The target is a type IV pilus assembly protein from Geobacteraceae.

Target sequence: MIEQRRFHRVRFTAKSELNHNDITYQGQLENISLSGALVSCIDGIIVPQGEECTLTVYLDWENLPLRLVVEIIHASFTMVGMKFVSCDADTKGRLYKLMERVTTEPDRLRNELRLLDRESD

Starting nanobody, numbered sequentially along its chain: QVQLVESGGGLVQAGGSLRLSCGASGTISSIVEMGWYRQASGKQRELVASIYSDGGTDYADSVKGRFTISRDNAKNTVYLQMNSLKPEDTAVYYCKALGFDTERLKKYWGQGTQVTVSS

Predicted complex (target, then binder):
Amino acid sequence: MIEQRRFHRVRFTAKSELNHNDITYQGQLENISLSGALVSCIDGIIVPQGEECTLTVYLDWENLPLRLVVEIIHASFTMVGMKFVSCDADTKGRLYKLMERVTTEPDRLRNELRLLDRESD
Amino acid sequence: QVQLVESGGGLVQAGGSLRLSCGASGTISSIVEMGWYRQASGKQRELVASIYSDGGTDYADSVKGRFTISRDNAKNTVYLQMNSLKPEDTAVYYCKALGFDTERLKKYWGQGTQVTVSS
Repeated sequence: MIEQRRFHRVRFTAKSELNHNDITYQGQLENISLSGALVSCIDGIIVPQGEECTLTVYLDWENLPLRLVVEIIHASFTMVGMKFVSCDADTKGRLYKLMERVTTEPDRLRNELRLLDRESD
Repeated sequence: QVQLVESGGGLVQAGGSLRLSCGASGTISSIVEMGWYRQASGKQRELVASIYSDGGTDYADSVKGRFTISRDNAKNTVYLQMNSLKPEDTAVYYCKALGFDTERLKKYWGQGTQVTVSS
């Protein structure tokens, strides 16, 4: 896969779960962006590329987890790459606040916001 | 329905100062940027200043050192302090906010406030 990422990825570890058709895979978030994530699953995963899952990310500083509908882009052994498909408005804003909290490149995050602003027209 | 309400415009002599305020009415679930744009007669709307939710700011080159944007997080209000005003600052000033609504980034605009700088 040679897709150029339009949104920077930040290394950020957090307990996570991936749910597909009522099967829950326990895992750990490895990195995250405004548009996608990489998750390592403890017991491996058997979800085909292109399938939708629900990603749940648990944050240490608050009780309400992030929940996103994702599409599996690549799964190799225990590593699963995904893109975000949908979420609640509160979750999208909370994802942005997470990125503000964990990024070491705030200017890149602001440029990404400008891209989203332009595309929302 | 969210509305942005501007205040503080008016007529001022060159060299003077004005302070614009913009407050949101209604609910924006997550505001990530607020700012000011202006449109002079016969010209395109242009950025004046923006402030991001992390406190970062951007300014148009023409206002750097004269204008200051600030935000009162408790009141969900943004201010533009305009000092050393020049006749070329004459324009309608619009407040803009960006926030997430459902899955999408949404733009909100105020109705504008006139600033007129006389020589």

All structures and binding outcomes here are computer predictions, not measurements.

Step 1 pairs the binder mutations S30->R in CDR1 and D54->H in CDR2. With both in place, the binder is predicted to fall far short of the starting design, our first reference. Originally, S30 rests against target G93, while D54 forms a salt bridge with target R110 and a backbone hydrogen bond to target E100. The variant cannot be placed reliably, so crowding by arginine and loss of the salt bridge are only possible explanations.

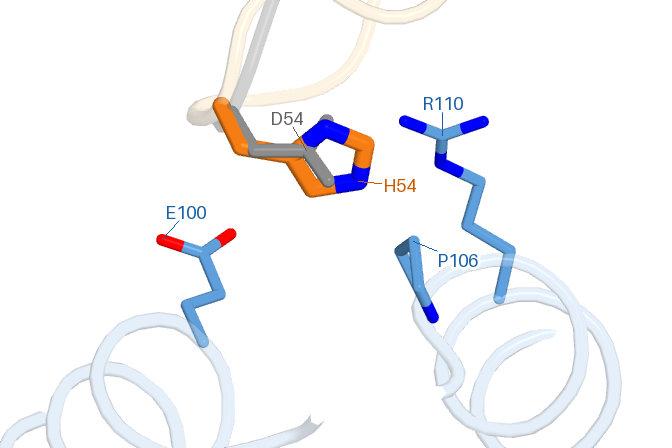
D54->H laid onto the reference pose near target E100, P106 and R110, with the old side chain gray, the new one orange and target residues blue. Only one of the repeated predictions is pictured each time, with dashes for its possible hydrogen bonds; some don't hold up in repeat predictions, and the text doesn't count them.

Step 2 makes G56->L in CDR2, and predicted affinity goes down. Leucine only grazes target R110, as glycine does, so the contacts do not explain the loss. Its bulk may suit this part of the loop poorly.

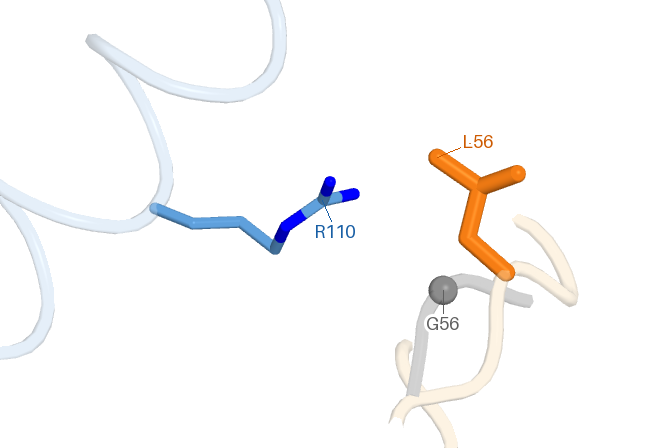
G56->L beside target R110.

Step 3 is T102->S in CDR3, which the model suggests leaves affinity about where it was. Threonine brushes target A89 and K92, and serine adds equally faint contacts with target D88 and D90. The threonine methyl group seems to contribute little, and the reference stands.

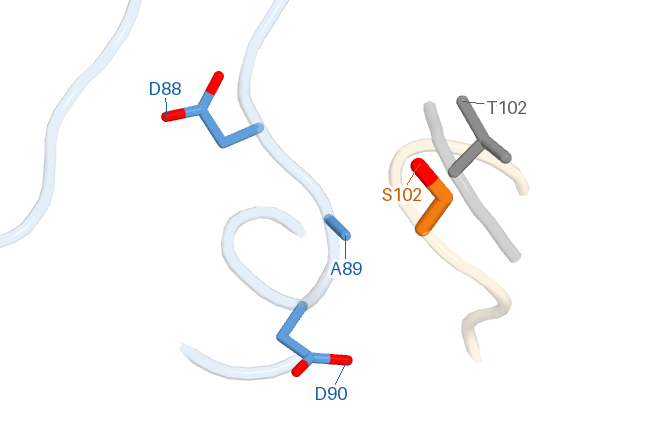
T102->S near target D88, A89 and D90.

Step 4 introduces F100->N in CDR3, and the computed effect on binding is strongly unfavorable. The phenylalanine lies against target K92, G93 and Y96, whereas the variant has no dependable pose. A helical glycine leaves room for a ring to approach closely, and a small polar amide probably cannot fill that space.

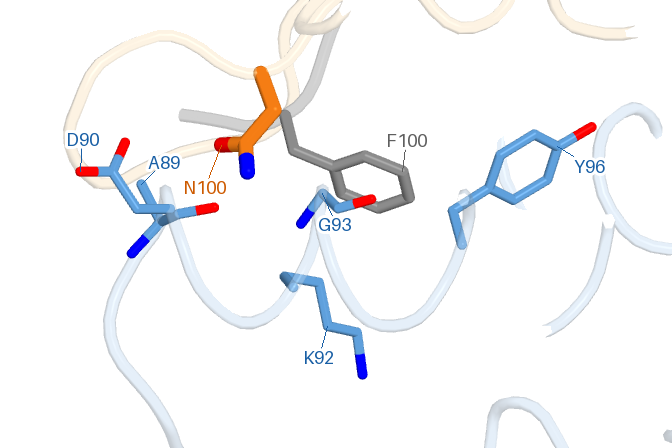
F100->N laid onto the reference pose near target K92, G93 and Y96.

Step 5 combines L98->N and T102->G in CDR3. With these in place, the binder is predicted to outperform the reference. Position 98 trades packing on target L113 and D117 for a hydrogen bond to D117, giving that carboxylate a polar partner. G102 forms a backbone-to-backbone hydrogen bond with target A89, perhaps through glycine's extra flexibility. Elsewhere, binder F100 reaches target L116, and binder S29 and L105 gain backbone hydrogen bonds to target K97 and S120, respectively. Neither mutation can be credited alone, and both carry forward.

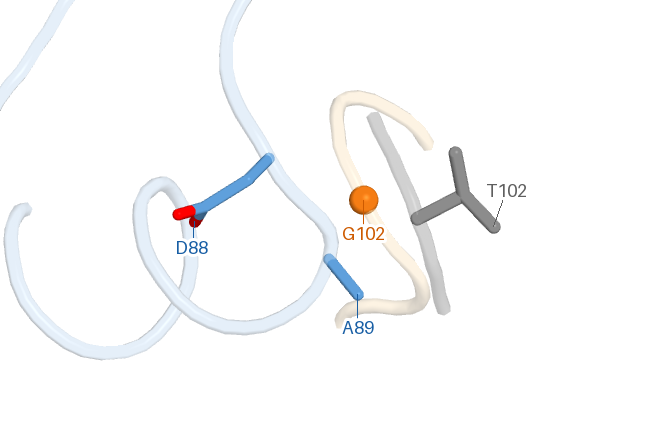
T102->G beside target D88 and A89.

Step 6 makes Y52->F in CDR2, and predicted affinity goes up. The ring still sits against target R110 and L113 but loses its hydrogen bond to target R114. That arginine now forms a salt bridge with binder E33 and a hydrogen bond with binder S50, which may more than repay the missing hydroxyl. F52 joins the reference.

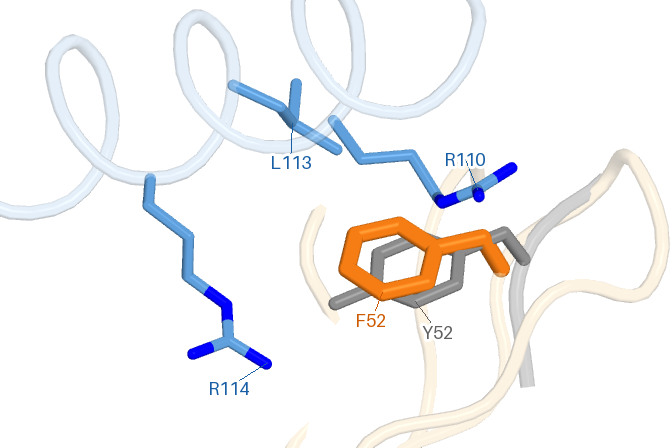
Y52->F with target R110, L113 and R114.

Step 7 is D54->E, which the model suggests leaves affinity lower than before. Both acids pair with target R110 and touch target E100, but glutamate brings its charge close to E100, and binder S53 loses a hydrogen bond to target K97. The longer acid may fit less comfortably between these opposite charges. D54 stays.

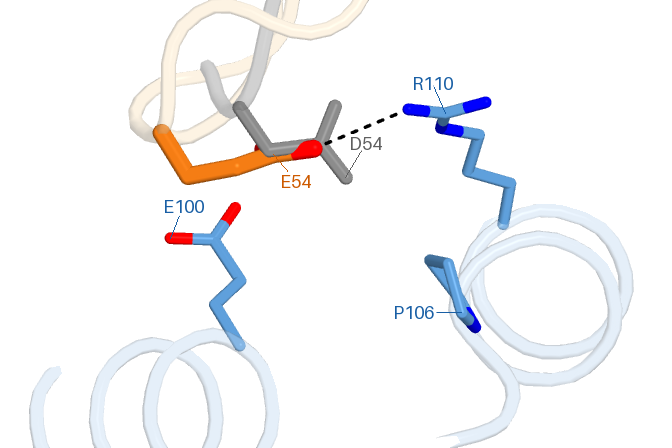
D54->E near target E100, P106 and R110.

Step 8 introduces S50->Y and F52->Q in CDR2, and the computed effect is strongly unfavorable. In the reference, S50 hydrogen-bonds to target R114 and F52 covers target R110 and L113. No trustworthy pose emerges for the variant. Added bulk at 50, the missing ring at 52, or both could be responsible.

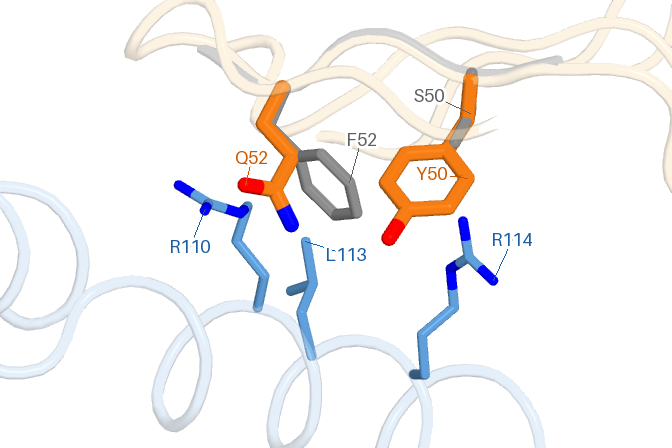
S50->Y and F52->Q laid onto the reference pose near target R110, L113 and R114.

Step 9 tries D54->G. With glycine in place, the binder is predicted to roughly match the reference. The salt bridge to target R110 disappears and a backbone hydrogen bond to target E100 appears. The bridge may be worth little overall because it holds an acid near E100. The mutation is not kept.

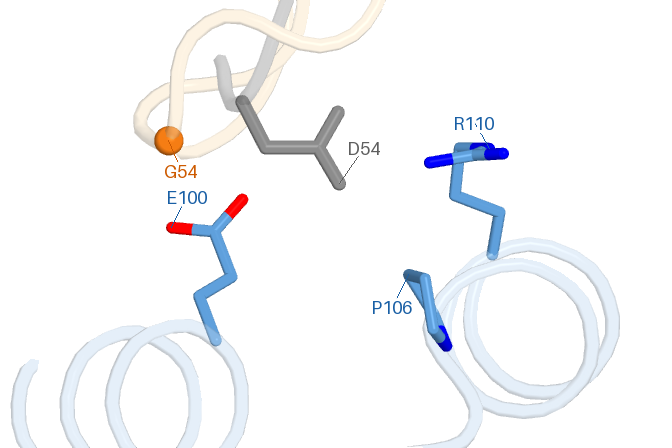
D54->G near target E100, P106 and R110.

Step 10 makes D101->N and E103->L in CDR3, and predicted affinity stays essentially flat. Position 101 goes from no steady contact to a glancing one with target A89. E103 touches target S86 and C87 and hydrogen-bonds to the C87 backbone. Leucine gives up that bond but spreads across target F84, V85, S86 and C87. The gains and losses may cancel, and the reference is unchanged.

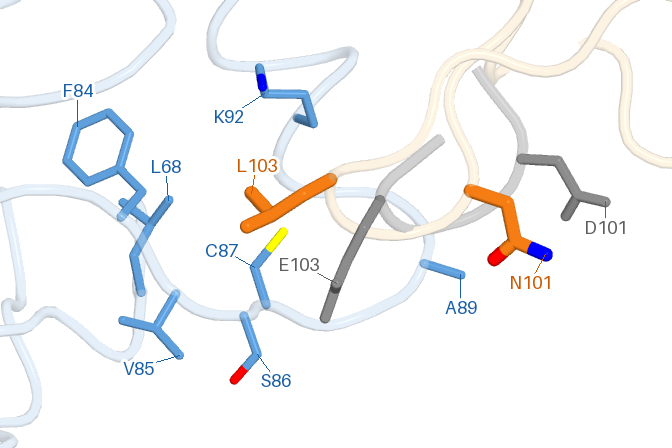
D101->N and E103->L near target F84, V85, S86, C87 and A89.

Step 11 is G56->A with E103->L, which the model suggests leaves affinity higher than before. L103 again covers target F84 through C87, where a strand runs into a loop, and A56 firms up a marginal contact with target R110. Since leucine at 56 fares poorly, a methyl group may be about the size this spot accepts. The contrast with step 10 could mean that A56 helps, that N101 hurts, or both. A56 and L103 carry forward.

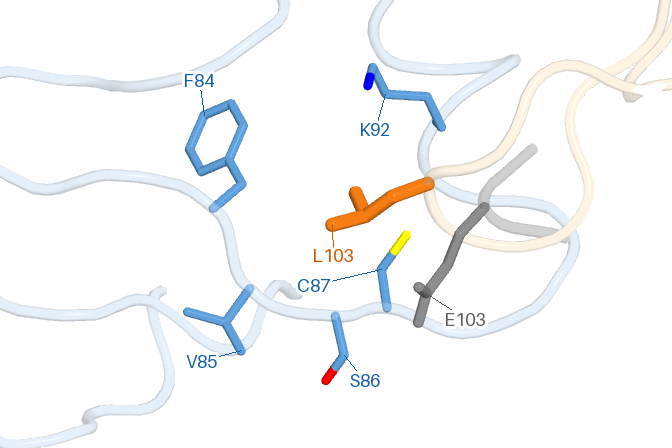
E103->L with target F84, V85, S86, C87 and K92.

Step 12 introduces T27->I in CDR1 and L105->I in CDR3, and the computed effect is strongly unfavorable. Position 27, previously without a steady partner, just reaches target D90. I105 keeps leucine's contacts with target L113, L116 and D117 and adds a backbone hydrogen bond to target S120. These contacts do not account for the drop, and neither mutation can be singled out.

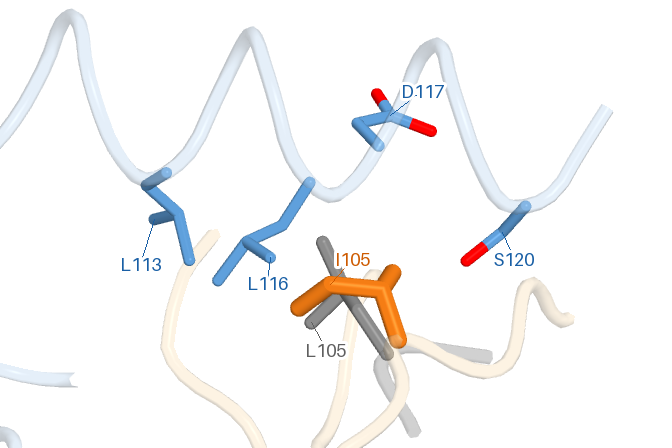
L105->I with target L113, L116, D117 and S120.

Step 13 combines F52->A and L103->T. With these in place, the binder is predicted to trail the reference by a wide margin. Alanine loses the ring's contacts with target R110 and L113 and merely skims target E100, while threonine retains only target S86. Binder A56 also loses its packing on target R110. Thinning two nonpolar contacts at once is the likely cause.

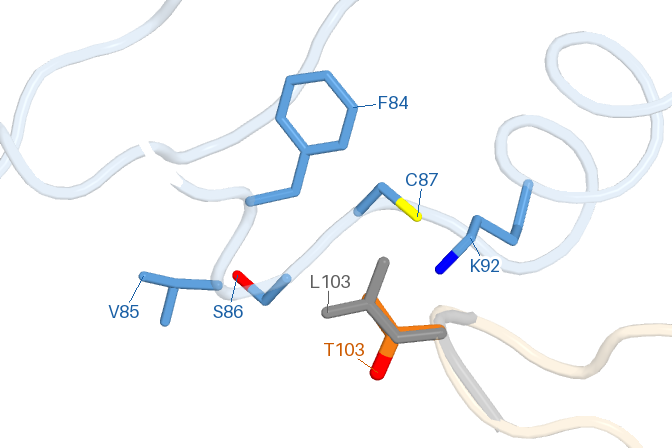
L103->T near target F84, V85, S86 and C87.

Step 14 makes E33->L in CDR1, and predicted affinity rises. Glutamate forms a salt bridge with target R114 but also sits near the like charge of target D117. Leucine instead settles against target L113. Hydrophobic contact and relief from repulsion appear to outweigh both the lost bridge and the hydrogen bonds lost by binder S50 and D54. A salt bridge must be judged together with the charges around it. L33 enters the reference.

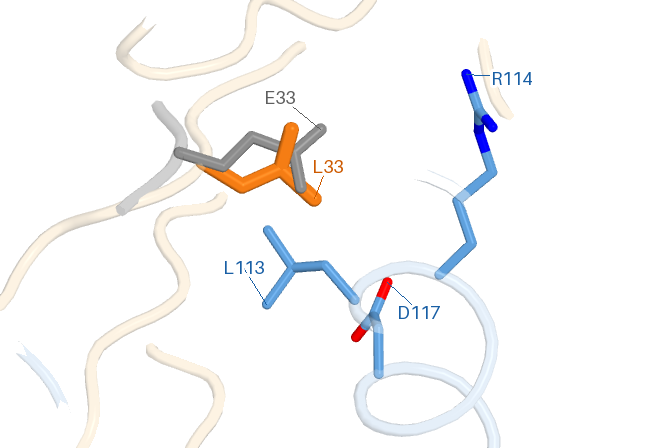
E33->L with target L113, R114 and D117.

Step 15 is F52->D with D101->I, which the model suggests leaves affinity far lower than before. The ring's packing on target R110, L113 and R114 gives way to a salt bridge with R110 and a like-charge approach to target E100. Binder D54 loses its own bridge to that arginine. Position 101 only brushes target A89 either way, so the ring is the likelier cause, though it is not isolated here.

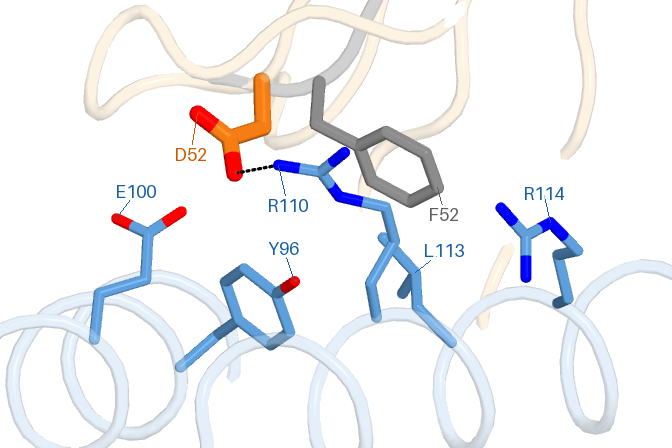
F52->D near target E100, R110, L113 and R114.

Step 16 introduces K107->S in CDR3, and the computed effect is roughly neutral. Lysine leans on target D117 and S120, which the shorter serine hardly reaches. Those contacts apparently add little. The reference keeps K107.

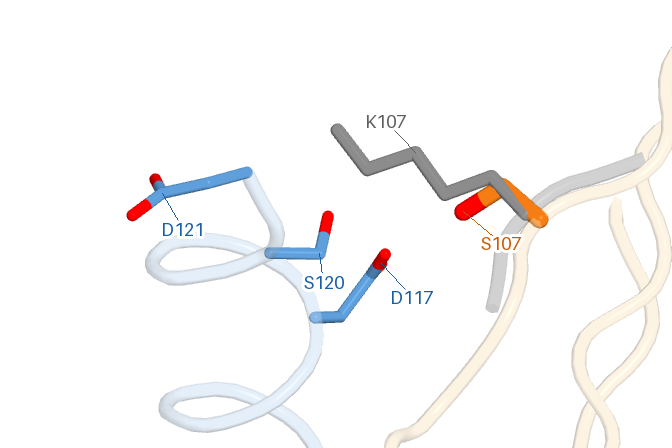
K107->S near target D117, S120 and D121.

Step 17 tries D54->G on the current reference. With it in place, the binder is predicted to perform about the same. As in step 9, a backbone hydrogen bond to target E100 replaces the bridge to target R110. Removing the charge ends both an attraction and a repulsion, which plausibly offset each other. D54 remains.

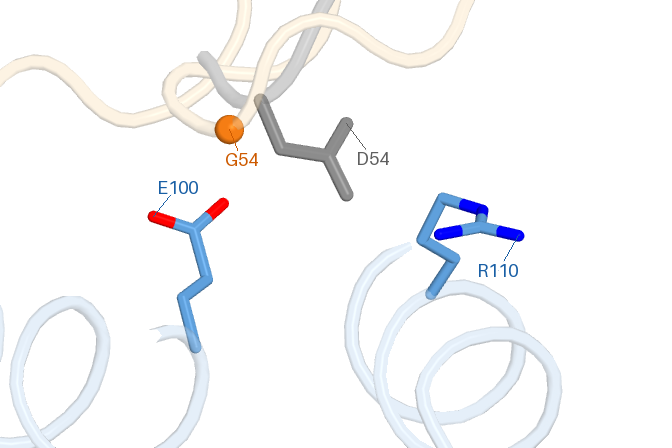
D54->G with target E100 and R110.

The best design overall comes from step 14 and carries E33->L, Y52->F, G56->A, L98->N, T102->G and E103->L. It is predicted to bind far better than the start, and its interface is modelled with confidence.

Final sequence: QVQLVESGGGLVQAGGSLRLSCGASGTISSIVLMGWYRQASGKQRELVASIFSDGATDYADSVKGRFTISRDNAKNTVYLQMNSLKPEDTAVYYCKANGFDGLRLKKYWGQGTQVTVSS

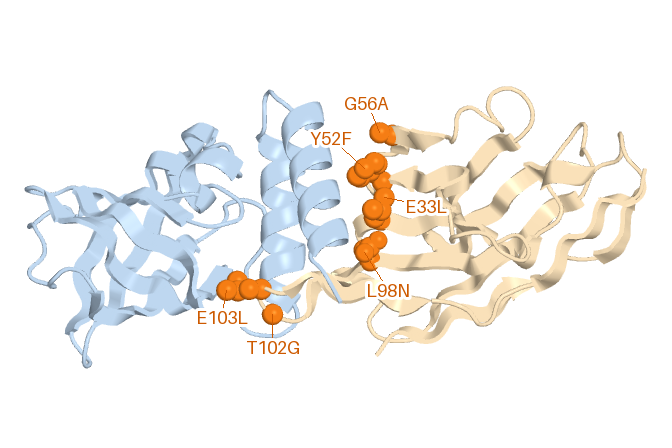
The final complex, with the target pale blue, the binder pale orange and the side chains that differ from the start as orange spheres.

Against this target, the predictions favor nonpolar cover over the helical surface around target Y96, L113 and L116, supplied by binder V32, L33, F52, F100 and L105. Aromatic rings are preferred at binder 100 and 52, although the ring at 52 is only ever removed alongside another mutation. In the combinations tried, they also favor alanine at 56 against target R110, glycine at 102 against the backbone of target A89, and leucine at 103 along target F84 through C87.

Polar partners complete the modelled interface: binder K96 and N98 meet target D117, binder D58 meets target R114, and binder S53 meets target E100. Binder position 54 accepts aspartate or glycine, and 107 accepts lysine or serine. The predictions disfavor glutamate at 33 or 54, leucine at 56, and small or polar replacements for the rings. They also warn against the pairs S30->R with D54->H and T27->I with L105->I. Where the target's arginines lie close to its acidic residues, well-sized nonpolar side chains tend to be favored over acids that meet both charges.